# Mutations in a minibinder against the ClpP protease subunit

The target is the proteolytic subunit of the bacterial ATP-dependent Clp protease, ClpP. The site comprises an exposed strand, the helix that follows it and a neighboring pocket. The 63-residue binder pairs its C-terminal strand with the target's strand and lays its first helix against the target's helix.

Target sequence: MADCNEKKEAETPSMIKKAEEYLATKRRVFLWGQVDDESAERIVKQLLYLDSLNNDDIVFFINSPGGVISSGLAIYDCMNAIKSDVVTVCCGQAASMGAVLLTAGAKGKRAAWPNARIMIHQPLIHGEIVAPASDIQIQAEEMLRIRGITGKILAETSGHTMEEIDRDTERDNFMSAEEAKAYGLVDKVESLI

Starting binder: MKTEREKLIEALETILGFVYSQNDHPGAQDVTEYIEDLEEYLEEVKAGEYKRRYLRLLGVYYI

In silico complex, binder last:
Amino acid sequence: MADCNEKKEAETPSMIKKAEEYLATKRRVFLWGQVDDESAERIVKQLLYLDSLNNDDIVFFINSPGGVISSGLAIYDCMNAIKSDVVTVCCGQAASMGAVLLTAGAKGKRAAWPNARIMIHQPLIHGEIVAPASDIQIQAEEMLRIRGITGKILAETSGHTMEEIDRDTERDNFMSAEEAKAYGLVDKVESLI
Amino acid sequence: MKTEREKLIEALETILGFVYSQNDHPGAQDVTEYIEDLEEYLEEVKAGEYKRRYLRLLGVYYI
Repeated sequence: MADCNEKKEAETPSMIKKAEEYLATKRRVFLWGQVDDESAERIVKQLLYLDSLNNDDIVFFINSPGGVISSGLAIYDCMNAIKSDVVTVCCGQAASMGAVLLTAGAKGKRAAWPNARIMIHQPLIHGEIVAPASDIQIQAEEMLRIRGITGKILAETSGHTMEEIDRDTERDNFMSAEEAKAYGLVDKVESLI
Repeated sequence: MKTEREKLIEALETILGFVYSQNDHPGAQDVTEYIEDLEEYLEEVKAGEYKRRYLRLLGVYYI
């Protein structure tokens, strides 16, 4: 009796835990917040696991201001490496690396909720180190390379030229869901769930 | 073929181009002192006086 009740209470998770388990059975994956090592590891593992079960669509909900580029590229490469199509859905915001991941969804399967905000811009720099002054050329080359990688993704997914992407991302470029669709970042504006 | 001085000027101008807009970005790290260091070094390089051993560089790329 008491052991059964304790086990039931321990195995009868909160409404939040039940929702998470249900959504996993529906192949739903969530990026909510920063793109960093922790979120990227979790999402990459989830994508790989779901793809191992079957190759039905995976629905990737994104509400993110962006984050670390290398972490975002790990997710991006994983999305392209698995066999399942990744349906991307912007919920609330998809900014910076979040926008890159949104638009990287399977062609025709990229959506934004009606009140979503999408923002694209060029890479920013964070943190400081002390290094030999001769390394400045290495840093400049790396900055241009990273801008080229993210810019190429945006160009390929949206159908704009690299020159157009460079101009349109020089400053923060905020878009409504309909503007992002018109620009080519998503395919539809709908409350996909 | 570009000289080492010309390559260094181009690199400094490239980095400054990225970071000039960053101080206008809400939530971005304040890079005023970094900009000042780079501008001073750029002037030294243009004057042919570019033998600094160390410089403050930014460490991680974020979007």

All structures and effects on binding described here are computed predictions, not measurements.

## Trial 1: I63M

The binder's last residue, I63, rests against target H121. Methionine is computed to be neutral and is not kept. M63 makes backbone hydrogen bonds with target G67 and M97 and settles among I69, V100, P123 and T150, so the contacts alone do not explain the lack of gain.

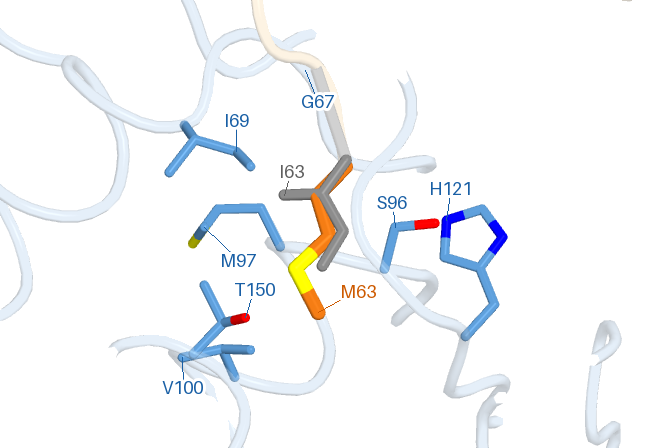
I63M near target G67, M97 and H121, with the old side chain gray, the new one orange and target residues blue. Here and below, any dashes link polar atoms that lie close in one sampled model; the discussion ignores those that don't recur across predictions.

## Trial 2: L57D

In the binder's strand, L57 pairs its backbone with target I129 and touches A131, D135, I136 and Q139. The computed effect of aspartate is neutral, so leucine stays. D57 preserves the pairing and hydrogen-bonds to target Q139, which may offset the lost hydrophobic contact with I136.

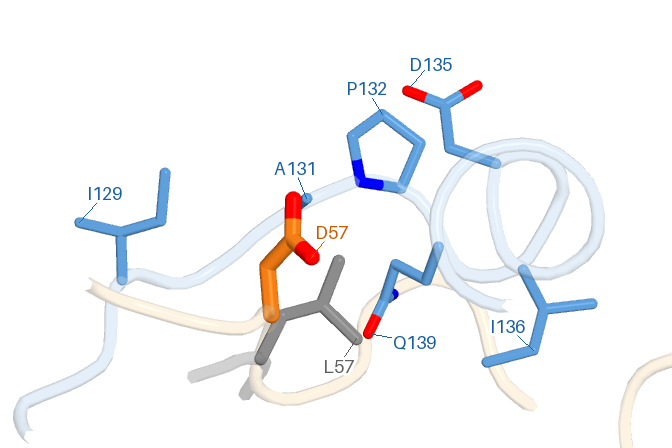
L57D beside target I129, I136 and Q139.

## Trial 3: K7L

K7, on the binder's first helix, only grazes target Q137. Leucine is computed to make no real difference and is dropped. It too only brushes Q137, probably leaving little to gain or lose.

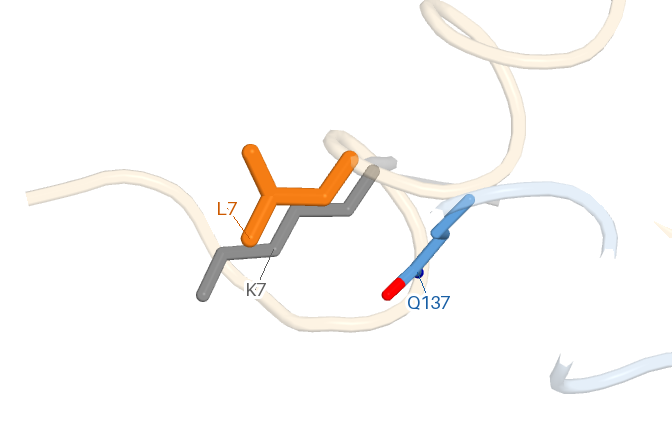
K7L beside target Q137.

## Trial 4: F18Y/Q29I

Binder F18, in the first helix, lies against target M143, L144 and R147, while loop residue Q29 hydrogen-bonds to the backbone of target G127. The pair is computed to be unfavorable and is discarded. The binder cannot be placed reliably, so the new contacts are unknown. Burying a hydroxyl or losing the hydrogen bond could each be responsible.

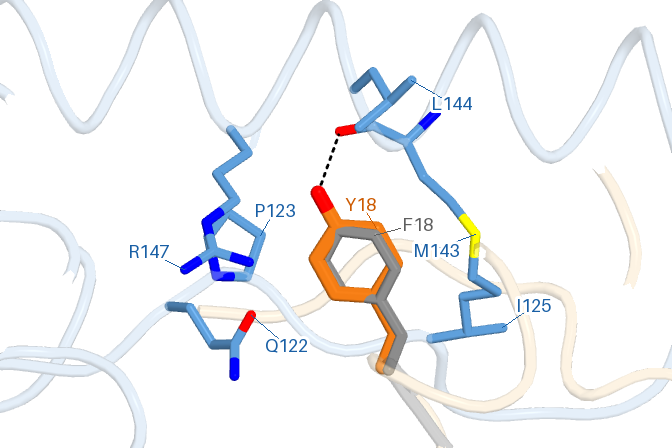
F18Y near target M143, L144 and R147.

## Trial 5: Y61K

Y61, in the binder's strand, lightly touches target V68, I69, L124 and I125. Lysine is computed to be neutral, and tyrosine remains. K61 contacts target V68 and pairs its backbone with H126, while binder Y62 pairs with target I69, suggesting a strand that can adjust at little cost.

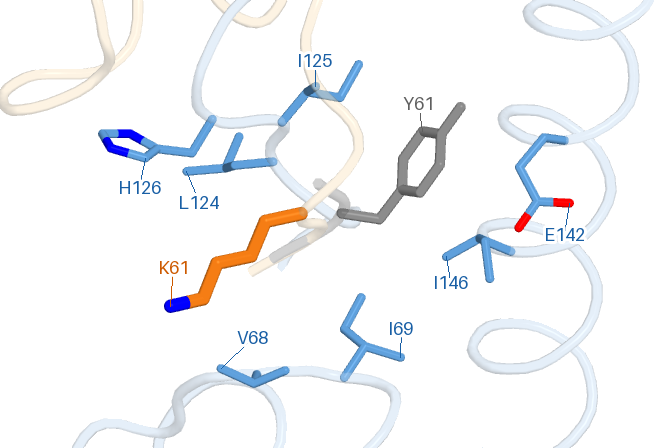
Y61K among target V68, I69 and H126.

## Trial 6: L8N

L8, in the binder's first helix, leans on target I136. Asparagine is computed to be favorable, making this the best design so far. N8 retains the I136 contact and hydrogen-bonds to target Q137, as binder E4 now does too. A small amide seems to suit this boundary between nonpolar and polar surface.

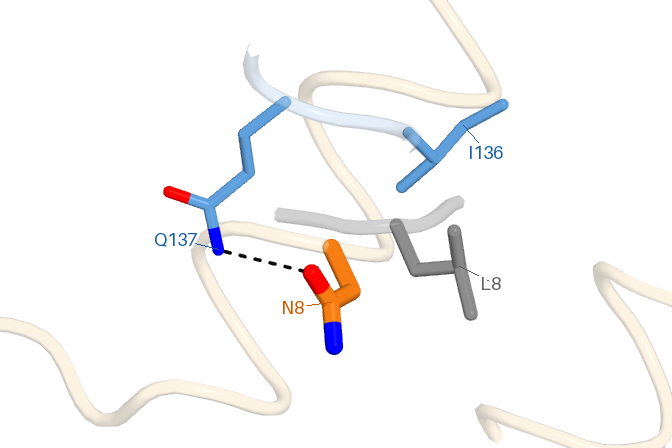
L8N beside target I136 and Q137.

## Trial 7: V60I/I63M

In the best design so far, binder V60 and I63 make backbone hydrogen bonds with target H126 and G67, respectively, and the isoleucine sits among target I69, S96, M97, P123 and T150. Together the mutations are computed to be favorable, and both are carried forward. M63 adds a backbone bond to target M97 but packs only against H121, while I60 just skims target I125 and H126. These contacts do not clearly explain the gain, and I63M alone was neutral earlier, so the credit stays with the pair.

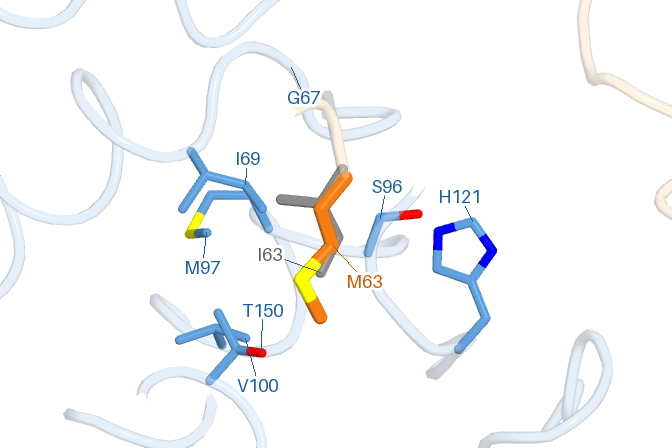
I63M among target G67, I69, M97 and H121.

## Trial 8: M63H

Binder M63 bonds through its backbone to target G67 and M97 and touches H121. Histidine is computed to be unfavorable and is rejected. Both bonds give way to one with target S96, perhaps because a rigid ring keeps the terminus from seating.

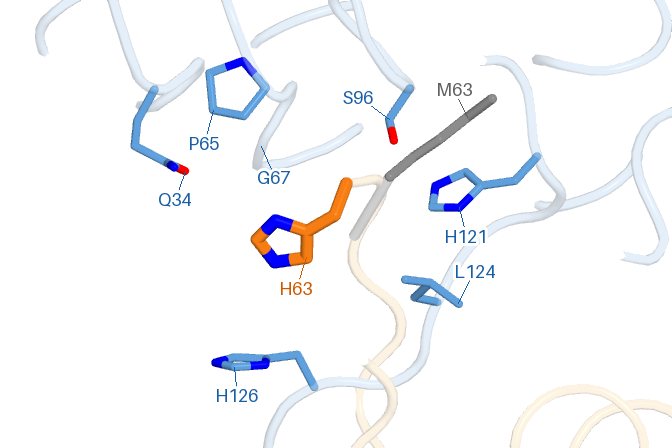
M63H near target G67, S96 and H121.

## Trial 9: G59T/M63S

The backbone of binder G59 pairs with target H126 and G127, and that of binder M63 with target G67 and M97. This combination is computed to be neutral and is not adopted. T59 loses the H126 bond but touches target I129, and S63 keeps both terminal bonds. Backbone placement may matter more at the terminus than filling the pocket.

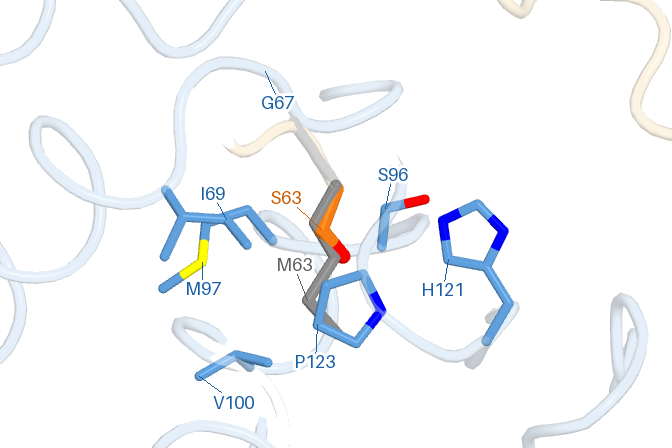
M63S near target G67, I69 and M97.

## Trial 10: R53L

R53, in the loop before the binder's strand, makes a backbone hydrogen bond with target A133. With leucine the computed outcome is unchanged, and arginine stays. The bond persists, presumably because it does not depend on the side chain.

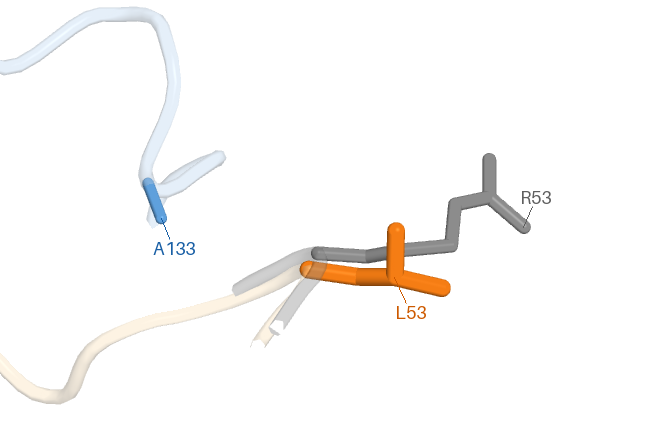
R53L beside target A133.

## Trial 11: E4Y

Early in the binder's first helix, E4 hydrogen-bonds to target Q137. Tyrosine is computed to be unfavorable, so glutamate is retained. Y4 only brushes target S134 and Q137, and binder Q22 loses its packing against target I125. The missing hydrogen bond is a likely cause.

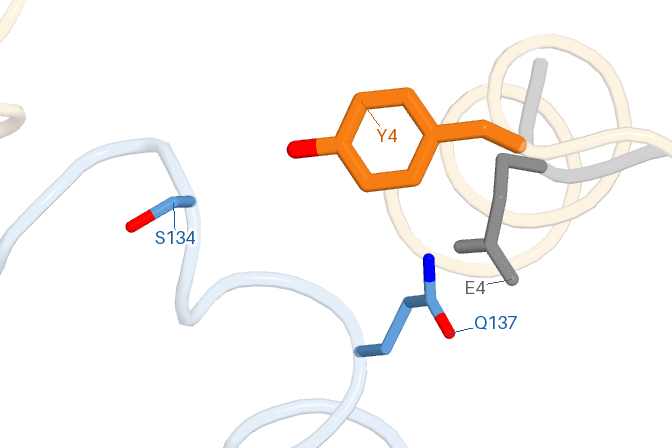
E4Y near target S134 and Q137.

## Trial 12: N8E

Binder N8 touches target I136 and hydrogen-bonds to Q137. The change to glutamate is computed to be unfavorable and is set aside. E8 makes only glancing contacts and no hydrogen bond, suggesting that a longer, charged side chain with no donor group fits poorly.

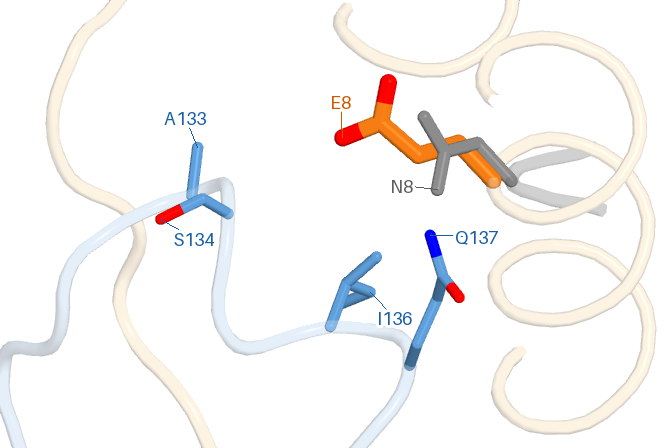
N8E near target A133, I136 and Q137.

## Trial 13: Q22Y

Late in the binder's first helix, Q22 contacts target L124 and I125 and hydrogen-bonds to the I125 backbone. Tyrosine, computed to be unfavorable, is not kept. It preserves both contacts but loses the bond, which points to the amide as the useful feature.

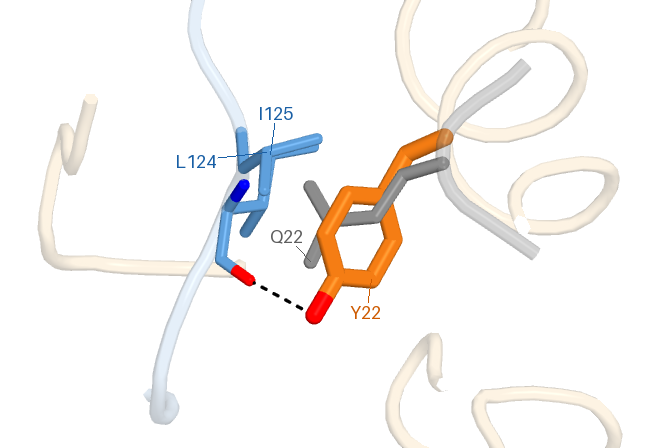
Q22Y beside target L124 and I125.

## Trial 14: N8Y/M63Y

Binder N8 engages target I136 and Q137, while binder M63 engages target G67, M97 and H121. The double mutation is computed to be strongly unfavorable and is discarded. Both tyrosines make only marginal contact, and the hydrogen bonds at both positions disappear, along with that from binder E4 to target Q137. The rings are probably too bulky, though their effects cannot be separated.

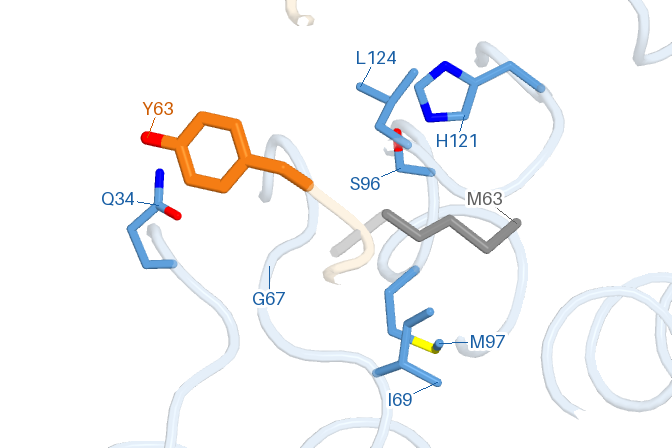
M63Y near target G67, S96, M97 and H121.

## Trial 15: V19Y

V19, in the binder's first helix, has no consistent contact with the target. Tyrosine here is computed to be strongly favorable and joins the best design so far. Y19 reaches target M143. Binder F18 also gains contact with target I125, L58 with target H126, and R56 forms a salt bridge with target E128, although binder Y41 leaves target A133. The larger side chain plausibly fills a gap and settles helix and strand together.

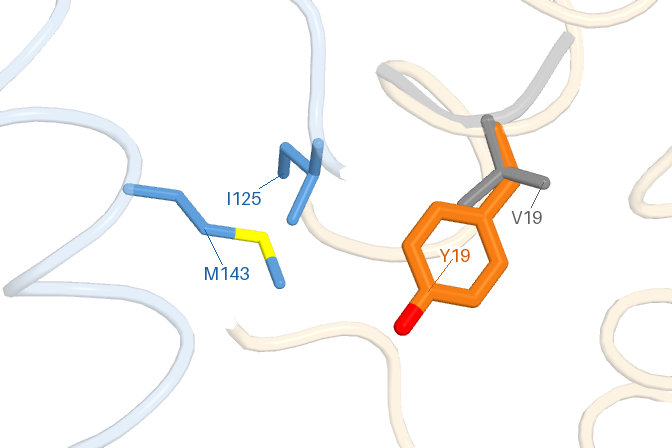
V19Y beside target I125 and M143.

## Trial 16: M63F

Binder M63 now nestles among target I69, V100, H121, P123 and T150, still bonded to G67 and M97. Phenylalanine is computed to be unfavorable, so methionine stays. F63 loses both backbone bonds and scarcely touches the pocket, while binder Y19 and I60 lose their respective interactions with target M143 and H126. Since even a nonpolar ring fares poorly, shape is the likely problem.

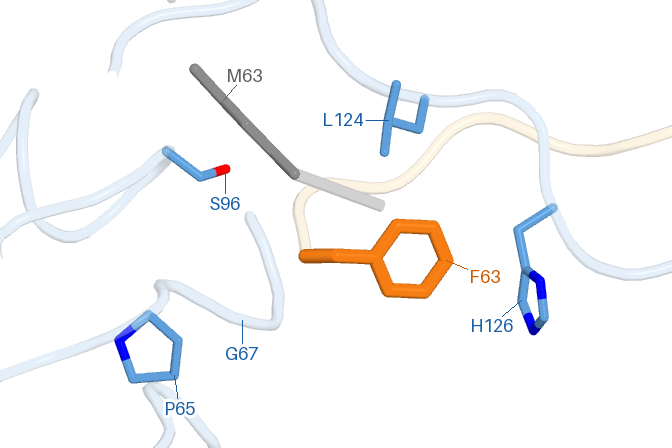
M63F near target G67, S96 and H126, with the old binder overlaid on the new pose.

## The final design: L8N/V19Y/V60I/I63M

The best design overall comes from trial 15 and is computed to be far more favorable than the start.

Final binder: MKTEREKNIEALETILGFYYSQNDHPGAQDVTEYIEDLEEYLEEVKAGEYKRRYLRLLGIYYM

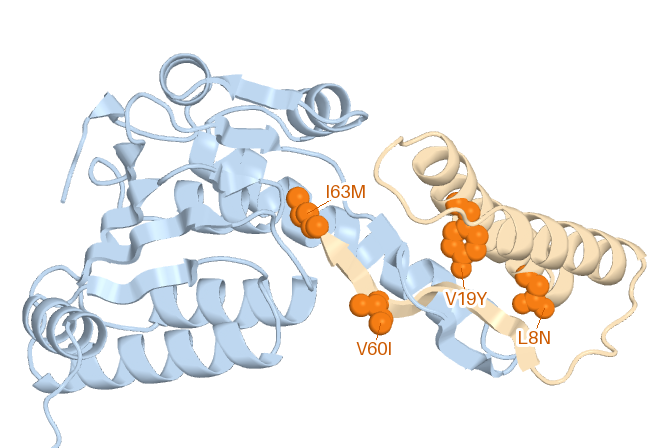
The final complex, with the target pale blue, the binder pale orange and side chains that differ from the start as orange spheres.

## What this target wants from a binder

The predictions favor a binder strand, spanning roughly positions 55 to 63, whose backbone pairs with the target between L124 and A131 and ends bonded to G67 and M97. Substitutions tried at binder positions 53, 57 and 61 are tolerated. At the terminus, M63 together with I60 is favored, and serine is tolerated alongside T59.

On the binder's first helix, predicted binding is more sensitive to side chains. The favored arrangement has nonpolar A11, L12 and I15 against target I136, and aromatic F18 and Y19 against target M143. Hydrogen-bonding side chains flank this patch: binder E4 and N8 for target Q137, and binder Q22 for the backbone of target I125.

The predictions argue against tyrosine at binder positions 4 and 22, glutamate and possibly tyrosine at 8, the F18Y/Q29I pair, and aromatic rings at 63. An added ring does best where it reaches nonpolar target surface without costing a hydrogen bond.